# Side-chain changes in a minibinder against a Chloroflexota glutaredoxin family protein

A tyrosine directly after a cysteine–proline pair marked the binding site on the target, a glutaredoxin family protein from Chloroflexota. The binder was a 90-residue minibinder. All structures and outcomes described here came from computational prediction, and none was confirmed by experiment.

Target sequence: MKPVEIYTKEGCPYTRGLKRKLEHDGLSYVTYDVLEDPTQMQEMLALNGQRREVPTIVWPGKGVKVGFHGT

Starting binder sequence: SSESISREEFERFIERIMEAFREFARERGSTTIDYEDFLELFRKVLGPELERYEEEIEEFFEAMFEDGEEVNAEQLRDMLEFFYEVWLDQ

A model of the two together, with the target as the first chain:
Amino acid sequence: MKPVEIYTKEGCPYTRGLKRKLEHDGLSYVTYDVLEDPTQMQEMLALNGQRREVPTIVWPGKGVKVGFHGT
Amino acid sequence: SSESISREEFERFIERIMEAFREFARERGSTTIDYEDFLELFRKVLGPELERYEEEIEEFFEAMFEDGEEVNAEQLRDMLEFFYEVWLDQ
């Protein structure tokens, strides 16, 4: 099963909460730091329609969900 | 009800906790709260519609707050909306 992909930044409280939820559900996840890695920023923008918003969350089989607060 | 809480029911809960936050802020002379303050407000306004999610809300917010971190009203509302979207809107 593919992990949940989380495009995020250092210190994001929403990502901390999301990780706790995923761990509670026994789901795996990977995080990408879009401020440290420009390639990950570009992948996030391509996924969410060019919005600089973290966390951007890719749910396996469900699609992309854009976060509440921009970078 | 035995089903998940509706968006409308959760929005009414958000409004209750935001009112509690404003009262708390007036009494303390502060515009921000930490995690322990959040727990006090949350438990004060927690009603039957959210009682079964009490532990989940507390866990989620414990993770979102770092030690010593405080949030203002706008941030608190955003955190509550994020909780609904991630945890309840399934």

That tyrosine, Y14, belonged to a helical stretch of the target that also presented P13, R16, G17, L18, R20, K21 and H24. Target strands contributed I57, W59, K62 and K65, and a loop supplied F68 and H69. The binder met this surface with helices 3 and 4 and adjoining loops. Each design was made from, and compared with, the best design so far.

1. V86Q replaced a valine in binder helix 4 that rested against target L18 and K21. The change was predicted to weaken binding and was discarded. The glutamine only grazed its target neighbours, binder F82 lost target I57, and binder Q90 lost its hydrogen bond to target K62. A polar amide probably suited the leucine and the hydrocarbon stem of the lysine less well than a compact nonpolar group did.

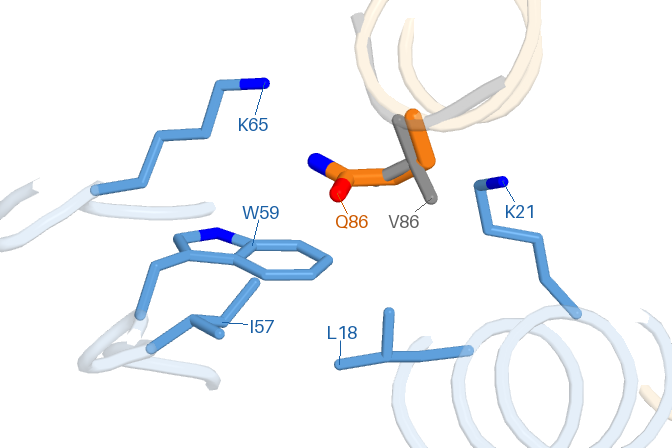
V86Q, with the old side chain in gray, the new one in orange, and target L18, K21, I57, W59 and K65 in blue. Each close-up shows one of several predicted models, with close polar atoms joined by dashes; the description keeps to bonds found in a majority of the models.

2. E59W changed a helix 3 glutamate that brushed target R20 and H24, while E85Y changed a helix 4 glutamate that touched target F68 and made a backbone hydrogen bond with K65. The pair was predicted to strengthen binding, and both changes were carried forward. The tryptophan lay against target R20 and H24, with a backbone hydrogen bond to R20. The tyrosine contacted target I57, K65 and F68 and hydrogen-bonded to the target's W59. Broader coverage by aromatic rings plausibly outweighed the loss of binder F60's contact with target K21 and binder Q90's bond to target K62, although neither change could be credited alone.

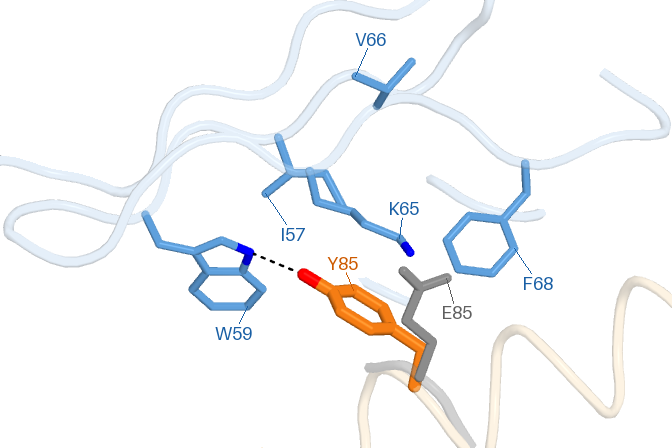
E85Y with target I57, W59, K65, V66 and F68.

3. F60T altered a helix 3 residue lying over target G17, and D78Y altered a helix 4 residue touching target Y14 and H69. Together they were expected to hurt binding badly and were dropped. The new tyrosine kept both neighbours and hydrogen-bonded to target H69, but the threonine made no lasting contact, and binder M79 lost target P13 and Y14. Uncovering the glycine or crowding Y14 could each have been responsible.

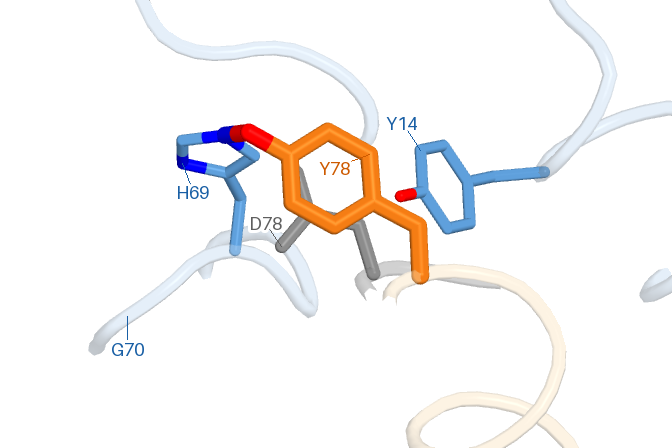
D78Y beside target Y14, H69 and G70.

4. D78N removed the charge from the same binder aspartate, next to target Y14 and H69. Predicted binding stayed about the same, and the aspartate was retained. The asparagine touched only target Y14, which binder M79 no longer reached. A negative charge therefore seemed dispensable here.

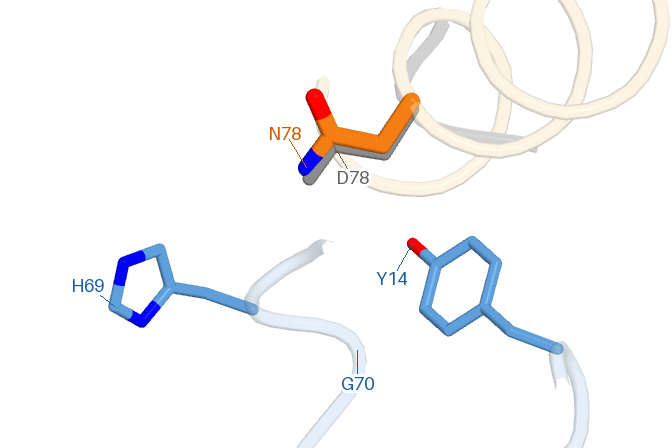
D78N beside target Y14, H69 and G70.

5. E69H replaced a binder loop glutamate that formed a salt bridge with target R16. The change was expected neither to help nor to hurt, and it was not kept. The histidine gave up the bridge and settled against target P13. That contact may have compensated, or binder E66 may have been a sufficient partner for the arginine.

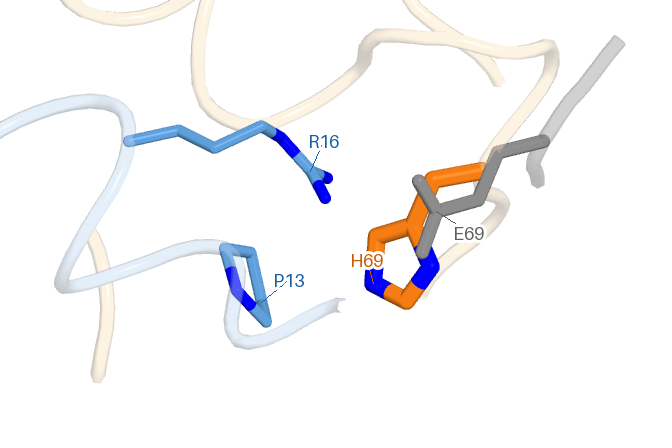
The binder's E69H change near target P13 and R16.

6. E66A shortened the other glutamate in that loop, which both leaned on target R16 and formed a salt bridge with it. No appreciable shift in binding was predicted, so the glutamate stayed. The alanine scarcely reached the arginine. Either loop acid appeared expendable while the other remained, perhaps because exposed salt bridges gain little over contact with water.

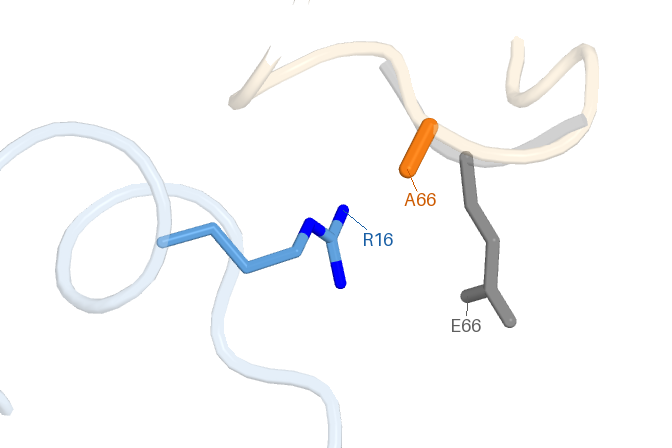
E66A facing target R16.

7. W87F put a smaller ring in place of a helix 4 tryptophan that contacted target K21 and H24. This was predicted to strengthen binding and gave the new best design so far. The phenylalanine touched only target K21, but binder W59 and F60 now closed against that lysine too. Binder W59 and E62 lost their polar links to target R20, and binder A63 lost packing against target R16. The smaller ring may have let its neighbours gather more snugly around the lysine's stem.

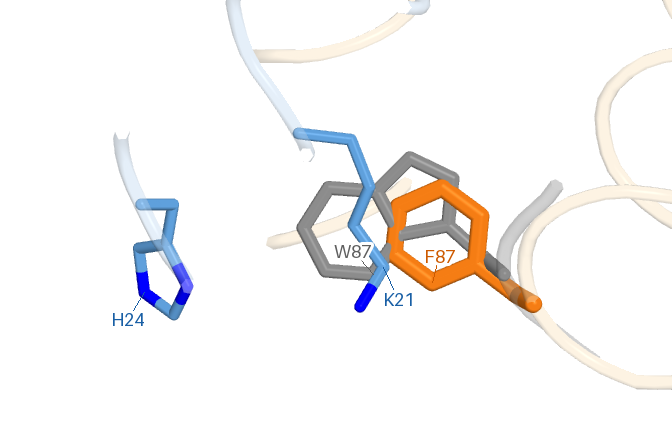
W87F with target K21 and H24.

8. F60Y added a hydroxyl to the helix 3 ring covering target G17 and K21, and E74G removed a helix 4 side chain touching target H69. The design was predicted to weaken binding sharply and was set aside. The tyrosine retained only target G17, the glycine had no stable contact, and binder F82 lost target L18, although polar links to target R20 returned. A poorly accommodated hydroxyl and a helix loosened by glycine were both plausible causes.

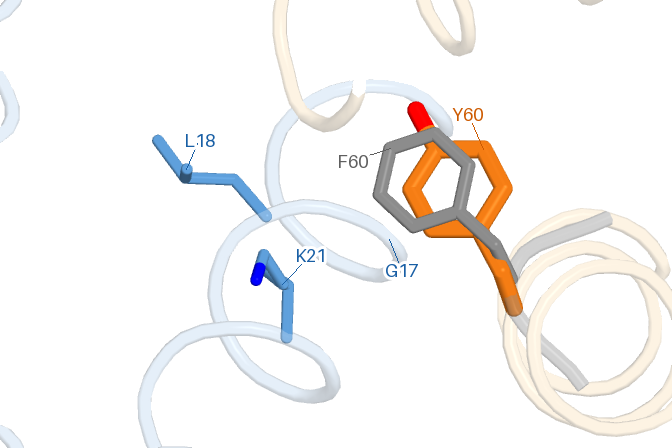
F60Y with target G17, L18 and K21.

9. Q75E introduced a charge at a helix 4 position that only skimmed target Y14. Binding was predicted to be essentially unaffected, and the change was not adopted. The glutamate stayed equally marginal, suggesting that this position lay too far toward the edge for the charge to matter.

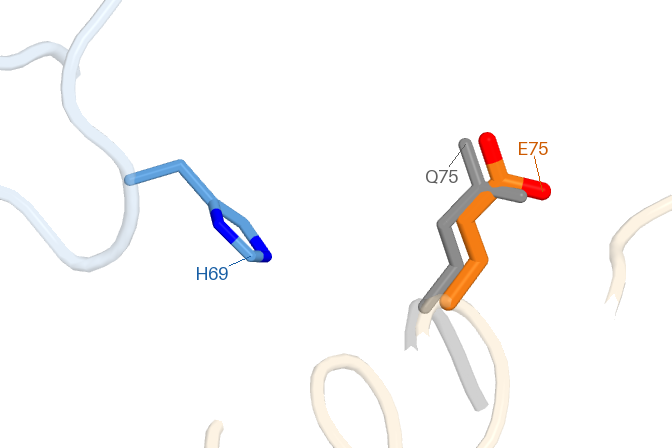
Q75E shown with target H69.

10. A63G removed the methyl group of a helix 3 residue that touched target R20 and made a backbone hydrogen bond with R16. Predicted binding held level, and the alanine remained. The glycine kept the hydrogen bond, which needed no side chain, but lost target R20. Binder W59 and E62 renewed their polar links to that arginine, possibly offsetting the loss.

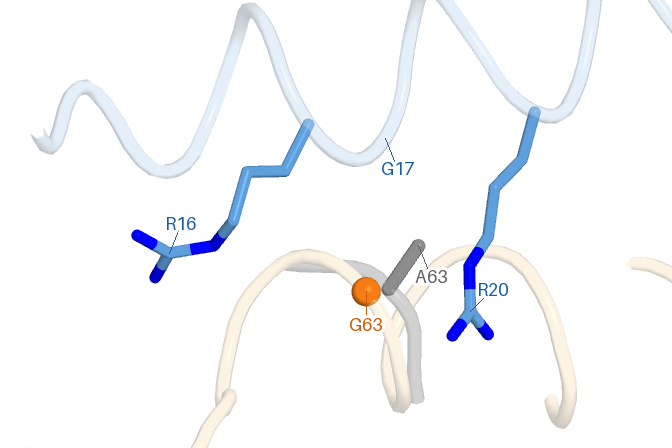
A63G against target R16, G17 and R20.

11. M64F replaced a helix 3 methionine that sat against target P13 and Y14 and made a backbone hydrogen bond with R16. The change was expected to make little difference and was not carried forward. The phenylalanine lost the hydrogen bond but still covered target P13 and Y14, while several neighbouring contacts rearranged. Another large nonpolar side chain could apparently do the methionine's job.

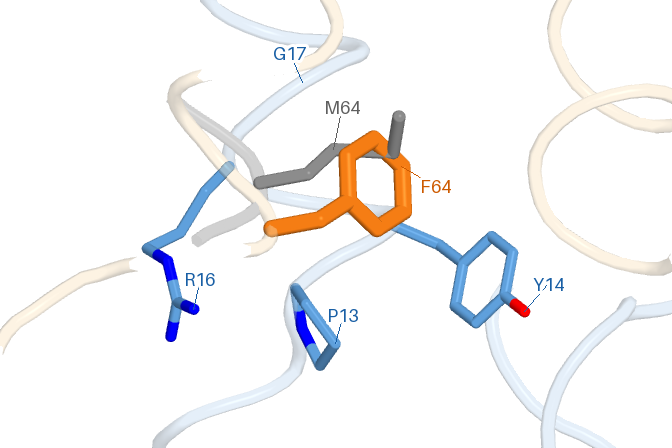
M64F with target P13, Y14, R16 and G17.

12. Q90M changed the binder's C-terminal residue, which was in faint contact with target K62. The prediction for binding hardly moved, and the glutamine was kept. The methionine reached the target's W59, but a contact made from a presumably mobile chain end may have been worth little.

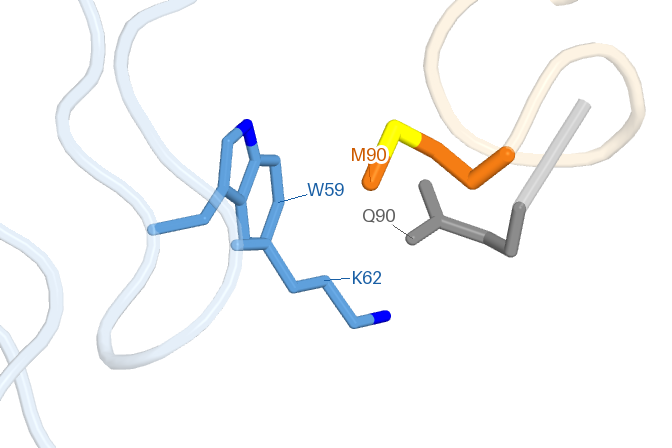
Q90M near target W59 and K62.

13. M64Q put a polar side chain at the binder position covering target P13 and Y14. It came with Y85L, which removed the ring that touched target W59, K65 and F68 and hydrogen-bonded to that tryptophan. The combination was expected to hurt binding and was rejected. The glutamine lost target Y14, while the leucine contacted only target K65, adding a backbone hydrogen bond there. Both positions had surrendered aromatic partners, so either could have contributed.

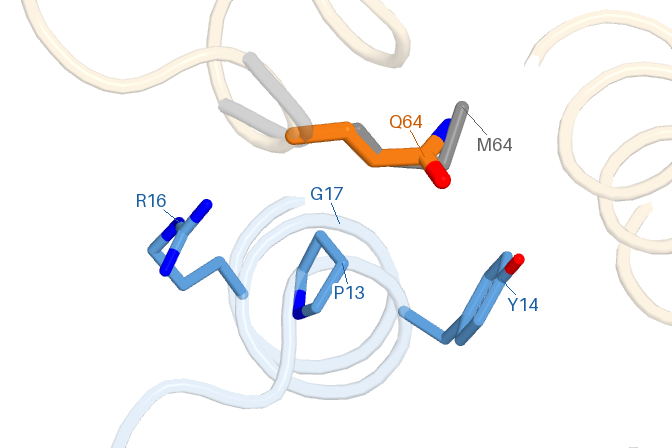
M64Q with target P13, Y14, R16 and G17.

14. Q75E, at the fringe of target Y14, was combined with F82M, which replaced a helix 4 ring nestled among target Y14, L18, I57 and F68. The design was predicted to bind about as well as the best design so far, and neither change was kept. The glutamate remained peripheral. The methionine held target Y14 and F68 but lost L18 and I57, while binder M79 regained target Y14. A flexible nonpolar chain seemed an adequate substitute in this pocket.

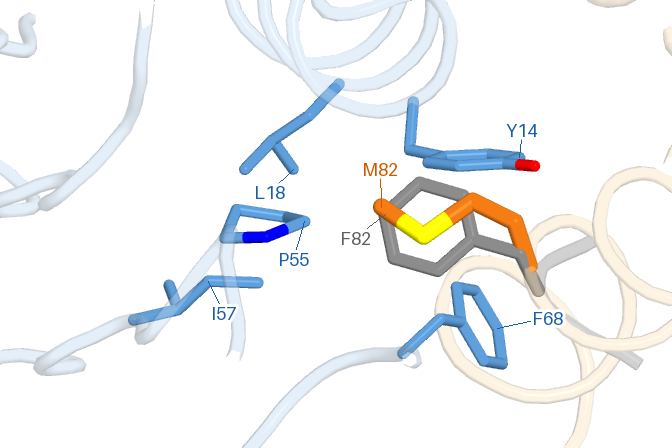
F82M among target Y14, L18, P55, I57 and F68.

15. M64Y replaced the methionine on target P13 and Y14, and E81F replaced a helix 4 glutamate lying against target F68. The pair was predicted to weaken binding severely and was discarded. The binder could not be placed reliably on the target, so no contacts were available to explain the result. Since phenylalanine had been tolerated at position 64, the added hydroxyl, the new ring at 81, or both may have been at fault.

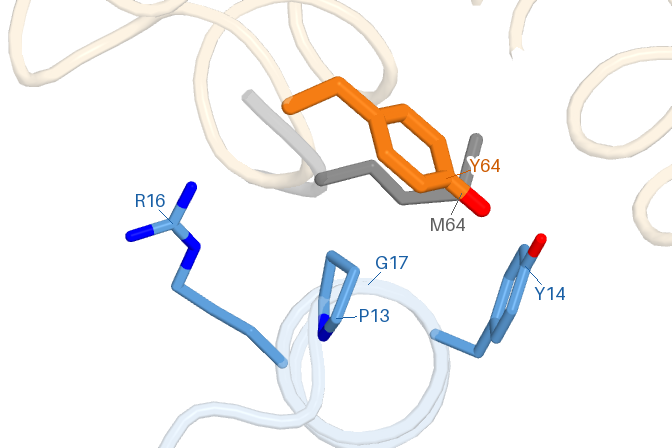
M64Y with target P13, Y14, R16 and G17.

16. E62V changed a helix 3 glutamate that by then only brushed target R20. It was expected to hurt binding, and the glutamate stayed. The valine made no persistent contact, but so small a loss hardly explained the outcome. Longer-range attraction to the target's basic helix may have mattered, or the branched valine may have suited the binder helix poorly.

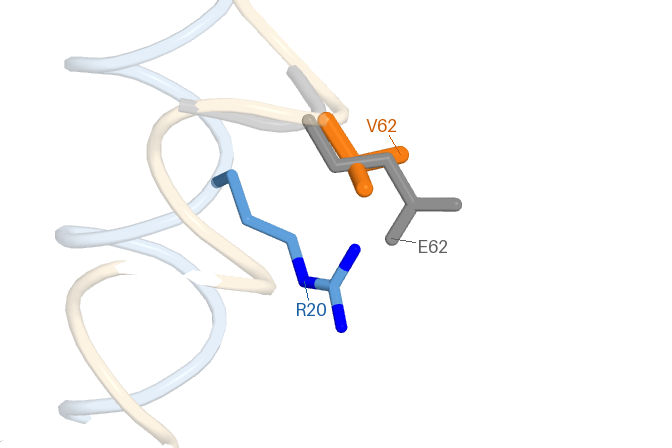
E62V facing target R20.

17. M64A cut the methionine covering target P13 and Y14 back to a methyl group. This single change was predicted to weaken binding greatly and was not retained. The alanine kept target P13 and the backbone hydrogen bond with R16 but lost Y14. Binder F60 also lost target K21, and binder M79 lost target P13. Set beside the tolerated phenylalanine, this suggested that nonpolar bulk reaching Y14 mattered more than the hydrogen bond.

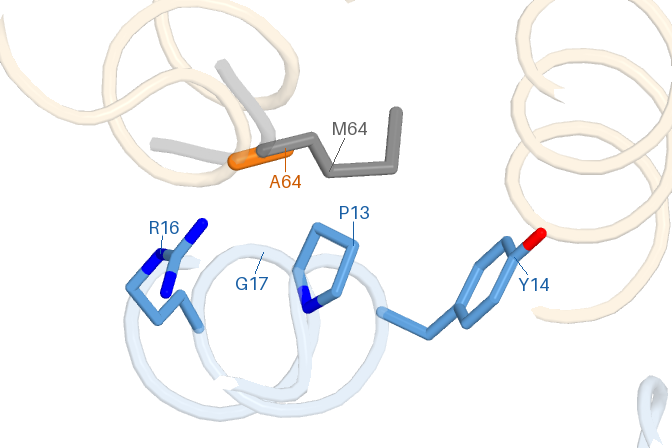
M64A with target P13, Y14, R16 and G17.

18. F82Q substituted an amide for the binder ring enclosed by target Y14, L18, I57 and F68. The change was expected to hurt binding substantially and was dropped. The glutamine touched target Y14 and F68, and binder D78 lost a hydrogen bond to target H69, just as in the tolerated methionine design. The likely difference was therefore the cost of burying a polar group in a nonpolar pocket.

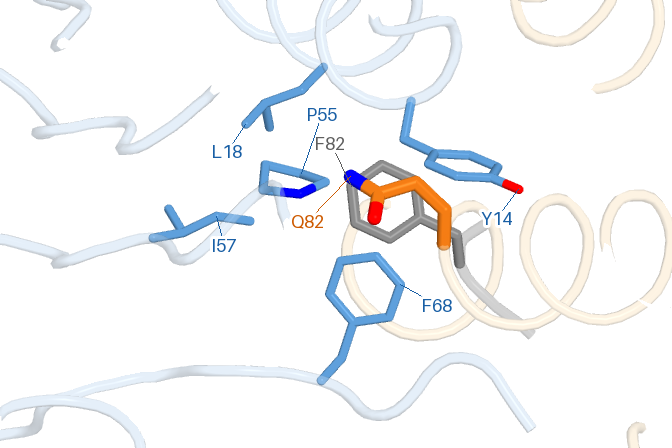
F82Q among target Y14, L18, P55, I57 and F68.

The best design overall was design 7, which carried E59W, E85Y and W87F. It was predicted to bind more strongly than the starting binder, and its interface was modelled with confidence.

Final binder sequence: SSESISREEFERFIERIMEAFREFARERGSTTIDYEDFLELFRKVLGPELERYEEEIEWFFEAMFEDGEEVNAEQLRDMLEFFYYVFLDQ

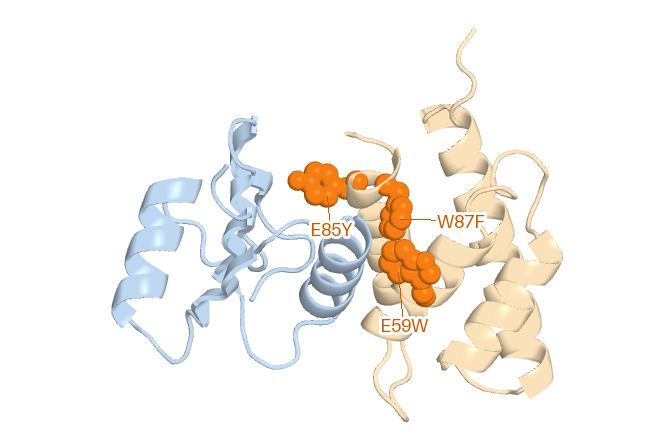
The final complex, with the target in pale blue, the binder in pale orange, and the side chains changed by E59W, E85Y and W87F as orange spheres.

The predictions favored a binder that surrounded target Y14 with sizeable nonpolar side chains, with methionine or phenylalanine serving at binder positions 64 and 82. They also favored valine over glutamine at 86, against target L18, and phenylalanine over tryptophan at 87, beside target K21. Binder W59 and Y85, beneficial as a pair, extended the interface along the target's helix and onto its strands. The acids at binder 66, 69 and 78 were individually replaceable, whereas glutamate was preferred to valine at 62.

The clearest things to avoid were a small side chain at binder position 64 and a polar one at 82 or 86. Phenylalanine remained the safest choice at binder position 60, over target G17, although both designs that replaced it also carried a second change.